Student: The target is a thioesterase from Oceanotoga teriensis: MHEVLENIKDEFMKEHNFEFQLNSELYYWTETNLNLKYQVLSTSSLIEYVHKCGFEIIKPYLTEKMVCVVSKTNFEHISITPQGFKVYVKLKVSKIIGNTILFEGEAFDEINKIAQFSFERKVISKKTLERKSLEKLNKLN

The starting nanobody, numbered sequentially like the target, is: QVQLQESGGGLVQPGGSLRLSCAASGSIASLDMLGWYRQPPGKQREWVATISRLGGYSYADSVKGRFAISRDNAKNTVYLQMNDLKPEDTAVYYCNAMKGGKESWGQGTQVTVSS

Backbone model:
Amino acid sequence: MHEVLENIKDEFMKEHNFEFQLNSELYYWTETNLNLKYQVLSTSSLIEYVHKCGFEIIKPYLTEKMVCVVSKTNFEHISITPQGFKVYVKLKVSKIIGNTILFEGEAFDEINKIAQFSFERKVISKKTLERKSLEKLNKLN
Amino acid sequence: QVQLQESGGGLVQPGGSLRLSCAASGSIASLDMLGWYRQPPGKQREWVATISRLGGYSYADSVKGRFAISRDNAKNTVYLQMNDLKPEDTAVYYCNAMKGGKESWGQGTQVTVSS
Repeated sequence: MHEVLENIKDEFMKEHNFEFQLNSELYYWTETNLNLKYQVLSTSSLIEYVHKCGFEIIKPYLTEKMVCVVSKTNFEHISITPQGFKVYVKLKVSKIIGNTILFEGEAFDEINKIAQFSFERKVISKKTLERKSLEKLNKLN
Repeated sequence: QVQLQESGGGLVQPGGSLRLSCAASGSIASLDMLGWYRQPPGKQREWVATISRLGGYSYADSVKGRFAISRDNAKNTVYLQMNDLKPEDTAVYYCNAMKGGKESWGQGTQVTVSS
């Protein structure tokens, strides 16, 4: 655990760049009977994508016995992105405190900034996660 | 554990270009991170660029806009395209791979930028 956290410091303040094309229903804002002429990027899908990007940065440092869970997200979705646009995510590890990794980032489409955010991931053992899950499963037994 | 072998180094004039290749002994598709580091004469090894399994990339400020990292999973090879080379880019360049908290390093290839 301590060695993993020390090695993750190598990512400190490195700017990572990710991108995707907005051409999939997985990313569209969908609610019943919207009937939009143009599909648009959903906030929840962008948040999920950004969380994945954070995992991609940390995953190389994790052993098979470790997981990296999101524990806090602060997210502002500033501008609408229509279908067909490319979305760019810039993301960095801005702070490491104990087992907590703070990420900060921004997202853009081809026209302007569309989001800004920060979130935390906690590095924990799979054994701890499984034990805590079992404890909850057993509480109303 | 993957074995890594760099190639493509050499002597080049300032402003010139080189492409480094790093051949892996096994599949790079499953590696979490691939990258390049360099060790200038008399200095510590320093980070240059990384590319993640799913295509995320990052560059050191000193090489942004001049260097481009890429990967070819079919050929199990990672590349570093180096353009607008400067004397300060002179170094031994090392390929690096990471999976599950473990690193693998190549032997290095010499790049010399001199008039």

Tutor: All structures and binding effects here are computed, not measured.

Student: How does changing the binder's Gly101 to Asp alter the way it recognises the target?

Tutor: Predicted recognition worsens. Gly101, in CDR3, makes a backbone-to-backbone hydrogen bond with target Pro60. The variant has no reliable pose, so I can only infer that a charged side chain fits poorly there.

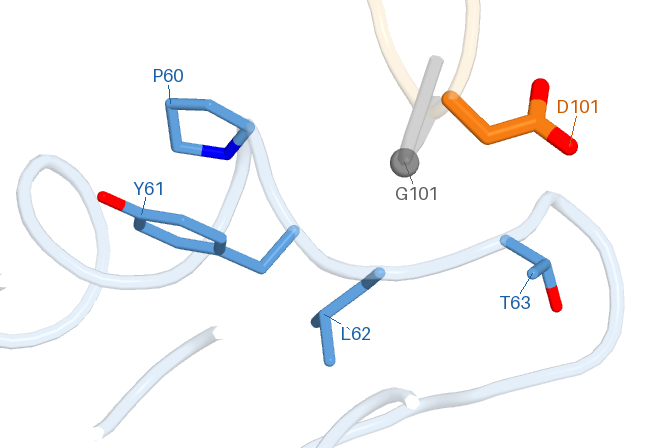
Gly101 to Asp, with the old residue gray, the new side chain orange and target Pro60 through Thr63 blue. These views use one predicted model apiece and draw its polar contacts as dashes; only those that persist from model to model count as bonds in the text.

Student: Is this binder improved by Lys99 to Leu?

Tutor: It appears not; predicted binding worsens sharply. This CDR3 lysine only grazes target Pro60, so its contacts don't explain why the variant cannot be confidently placed.

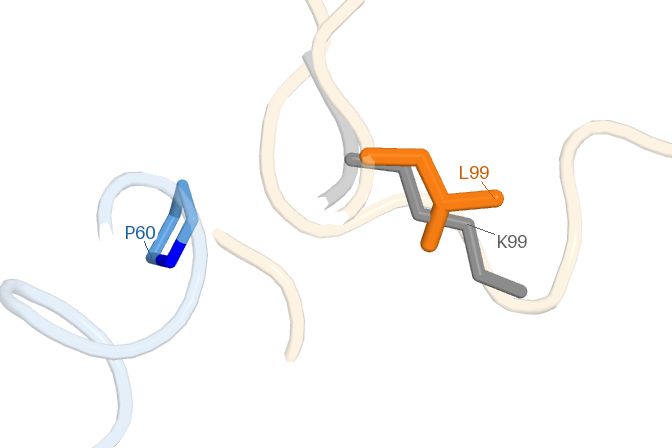
Lys99 to Leu, overlaid on the parent pose beside target Pro60.

Student: After Leu54 to Phe, how well does it bind?

Tutor: It is predicted to bind far less well. Leu54, in CDR2, rests against target Glu56. With phenylalanine the pose is uncertain; perhaps the rigid ring cannot fit where leucine does.

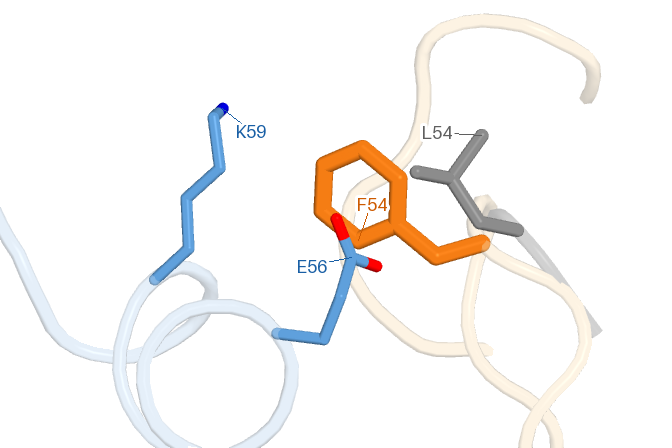
Leu54 to Phe, overlaid near target Glu56 and Lys59.

Student: Would a variant combining Leu54 to Gly, Ser58 to Arg and Gly101 to Glu improve our hit?

Tutor: No, it is a large predicted setback, with no dependable pose. All three original residues touch the target, including CDR2's Ser58, which hydrogen-bonds to the target's Glu15 backbone and leans on His16. No single substitution can take the blame.

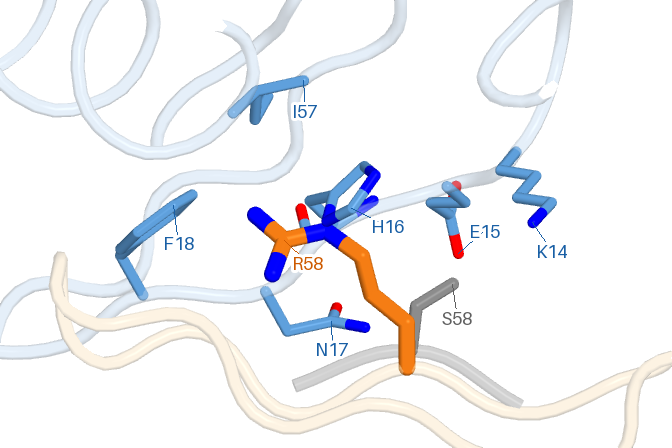
Ser58 to Arg, overlaid near target Lys14 through Phe18.

Student: Does the Gly101 to Tyr variant bind more tightly than the parent sequence?

Tutor: No; modelled binding is much weaker, and the placement is unresolved. As with aspartate, an added side chain may disturb the backbone's approach to target Pro60.

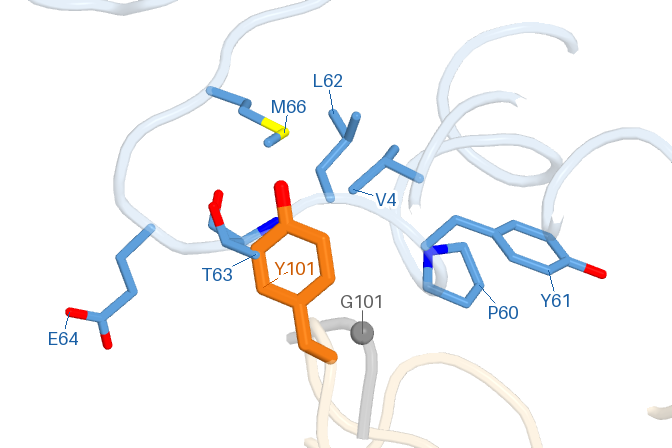
Gly101 to Tyr, overlaid near target Pro60 through Glu64.

Student: How does Leu54 to Val alter recognition?

Tutor: Predicted recognition worsens greatly, leaving no trustworthy pose. Valine is shorter and may not reach target Glu56. Since phenylalanine also fares badly, leucine's shape seems to matter beyond its hydrophobicity.

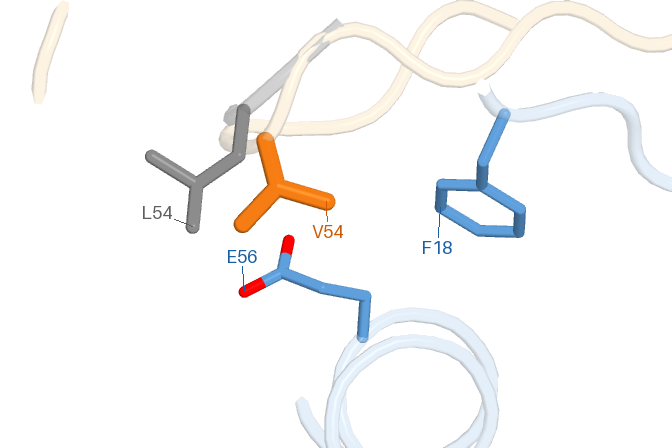
Leu54 to Val, overlaid near target Phe18 and Glu56.

Student: Is the binder improved by Arg53 to Lys?

Tutor: It appears not; computed binding worsens. Arg53, in CDR2, hardly meets target Glu56, and lysine keeps the charge but yields no clear pose. That faint contact doesn't explain the loss.

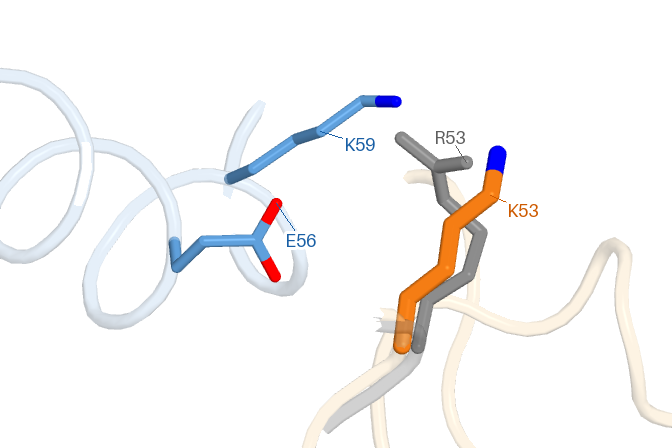
Arg53 to Lys, with target Glu56 and Lys59.

Student: After Met33 to Leu, Tyr57 to Phe and Gly101 to Leu, how well does it bind?

Tutor: Far less well, the prediction suggests, and its position is uncertain. In the parent sequence, CDR1's Met33 lies against target Pro60, while CDR2's Tyr57 pairs backbones with target Asn17. Earlier variants make losing Gly101 a suspect, but the effects aren't separated here.

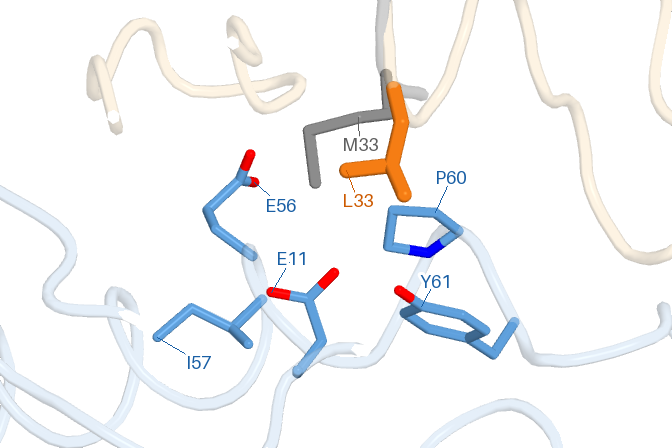
Met33 to Leu, overlaid near target Glu11, Pro60 and Tyr61.

Student: Would swapping the parent sequence for the Arg53 to Ser variant improve our hit?

Tutor: Yes, a large predicted improvement. Serine hydrogen-bonds to target Glu56, which arginine only brushes, and binder Leu54 gains packing against target Lys52. A small polar side chain may let CDR2 settle closer to this helix than long, positive arginine or lysine allows. This becomes the parent sequence.

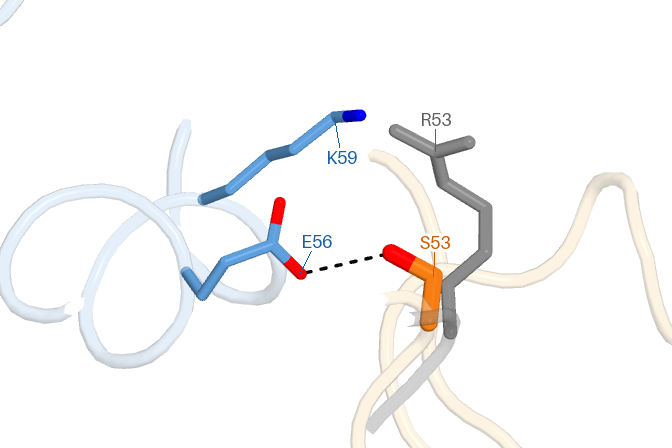
Arg53 to Ser, with target Glu56 and Lys59.

Student: Does the Gly101 to Ala variant bind more tightly than this new parent?

Tutor: No; predicted binding is much weaker. The backbone hydrogen bond to target Pro60 survives, so the contacts don't account for it. With even a methyl group costly, the loop may need a conformation that glycine adopts most easily.

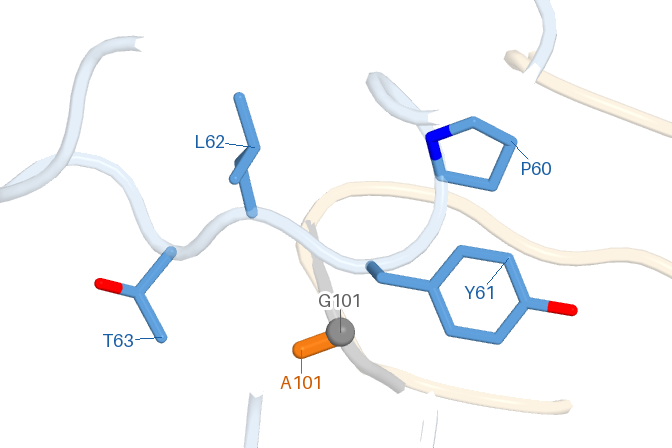
Gly101 to Ala, with target Pro60 through Thr63.

Student: How does Gly56 to Tyr alter recognition?

Tutor: Modelled recognition worsens greatly. Gly56, in CDR2, skims target Asn17 and Phe18, and the variant finds no convincing pose. The ring may crowd that strand or distort the binder's loop.

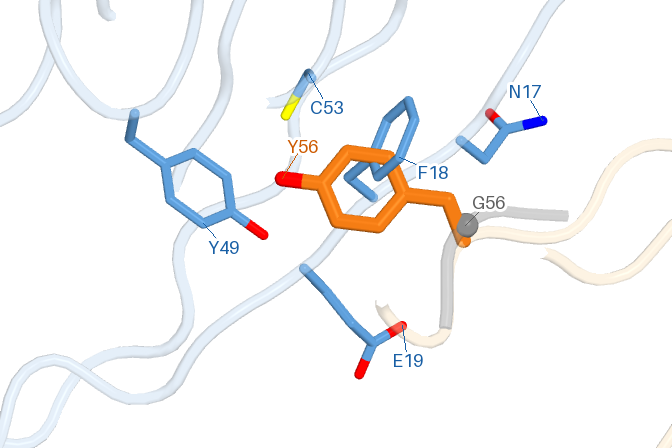
Gly56 to Tyr, overlaid near target Asn17, Phe18 and Tyr49.

Student: Is the binder improved by Ser52 to Asn, Tyr57 to Trp and Glu103 to His?

Tutor: It appears so; predicted binding improves. Trp57 keeps tyrosine's backbone hydrogen bonds and packing with target Asn17, and its larger ring also covers target Phe18 and Glu19. Binder residue 52 still only grazes target Phe18 and Glu56, and 103, in CDR3, makes no lasting contact either way. Tryptophan is a plausible contributor, but no variant isolates it. All three carry forward.

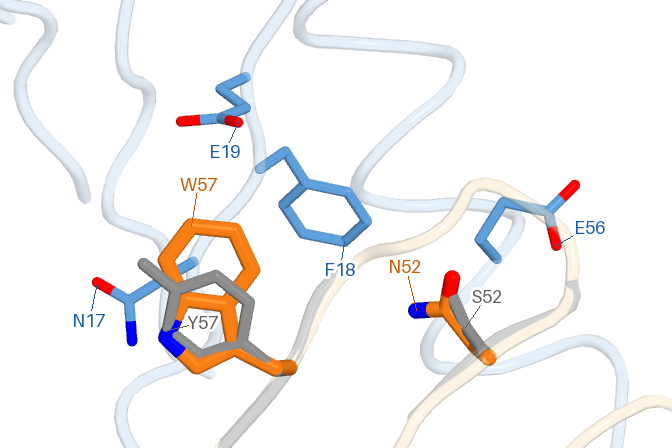
Tyr57 to Trp and Ser52 to Asn, with target Asn17, Phe18, Glu19 and Glu56.

Student: After Gly100 to Ser, how well does it bind?

Tutor: It is expected to bind about as well as before. In this parent, CDR3's Gly100 has a backbone hydrogen bond to target Pro60, whereas serine touches target Pro60 and Leu62 only lightly. That bond seems dispensable, but the parent keeps glycine.

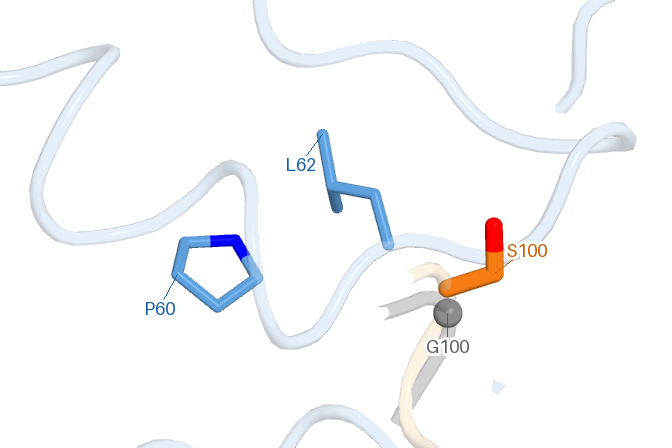
Gly100 to Ser, with target Pro60 and Leu62.

Student: Would adopting Met33 to Arg improve our hit?

Tutor: Yes, a predicted improvement. Arginine retains methionine's packing against target Pro60, adding a salt bridge to target Glu11 and a hydrogen bond to target Tyr61. Its long stem and charged tip seem to suit this mixed surface, although binder Ser53 loses its hydrogen bond to target Glu56. Arg33 joins the parent sequence.

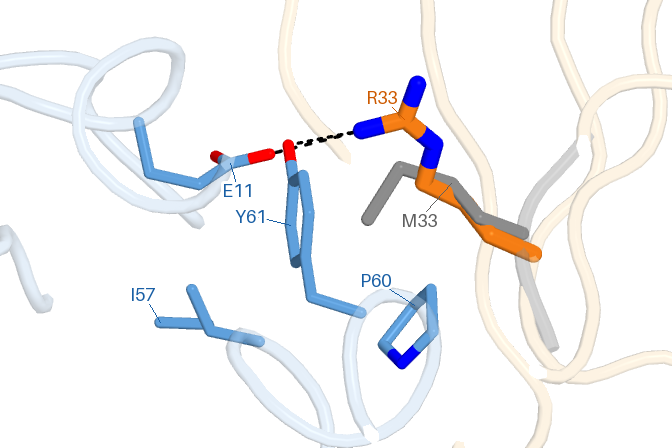
Met33 to Arg, with target Glu11, Pro60 and Tyr61.

Student: Does the Met98 to Ile variant bind more tightly than the parent sequence?

Tutor: No; computed binding is much weaker. Met98, in CDR3, spans target Pro60 and Tyr61, while isoleucine reaches only Pro60. Losing the tyrosine contact probably matters, and the return of binder Ser53's bond to target Glu56 does not compensate.

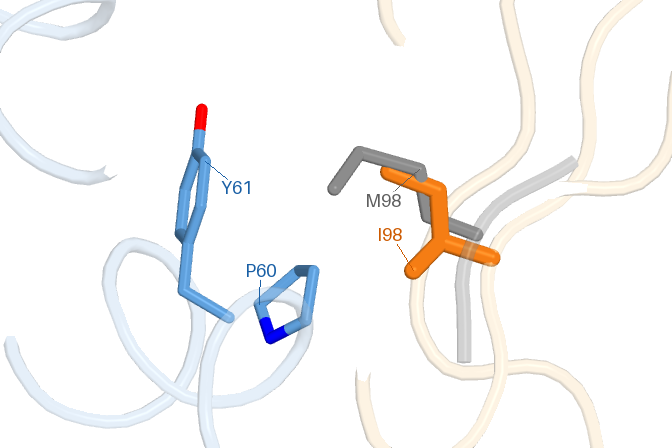
Met98 to Ile, with target Pro60 and Tyr61.

Student: How does Met98 to Phe alter recognition?

Tutor: Predicted recognition is essentially unchanged. Phenylalanine contacts both target Pro60 and Tyr61, supporting the idea that reach matters here. Hydrogen bonds return from binder Ser53 to target Glu56 and from binder Gly100 to target Pro60, without net benefit. Met98 stays.

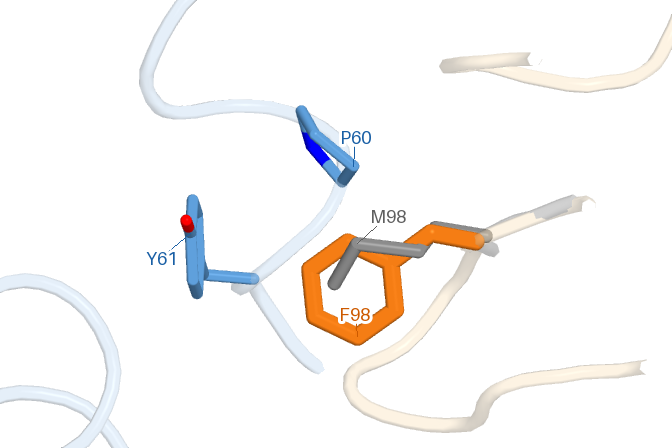
Met98 to Phe, with target Pro60 and Tyr61.

Student: Which design comes out best?

Tutor: The one with Met33 to Arg, Ser52 to Asn, Arg53 to Ser, Tyr57 to Trp and Glu103 to His. It has a confidently modelled interface and is predicted to bind far better than the start: QVQLQESGGGLVQPGGSLRLSCAASGSIASLDRLGWYRQPPGKQREWVATINSLGGWSYADSVKGRFAISRDNAKNTVYLQMNDLKPEDTAVYYCNAMKGGKHSWGQGTQVTVSS

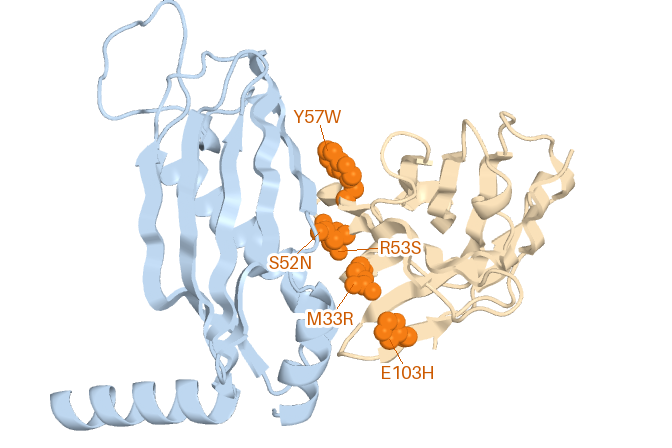
The final complex, with the target pale blue, the binder pale orange and substituted side chains as orange spheres.

Student: What does this target want from a binder?

Tutor: Around target Pro60, the predictions favor binder Arg33 reaching target Glu11 and Tyr61, acidic Asp32 pairing with target Lys59, and methionine or phenylalanine at 98 covering Pro60 and Tyr61. Binder Gly101 supplies a backbone hydrogen bond.

In CDR2, they favor small, polar Ser53, and Leu54 nestled among target Phe18, Tyr49, Lys52, Cys53 and Glu56. Binder Trp57 and Ser58 line target Glu15 through Glu19 with aromatic packing and hydrogen bonds. From the framework, Trp47 rests on target Lys14 and Lys64 forms a salt bridge with target Glu15, though neither these nor Asp32 are varied.

The predictions argue against adding a side chain at binder position 101, bulk at 56, a long positive residue at 53, reshaping Leu54, shortening the reach of 98, or putting leucine in place of Lys99.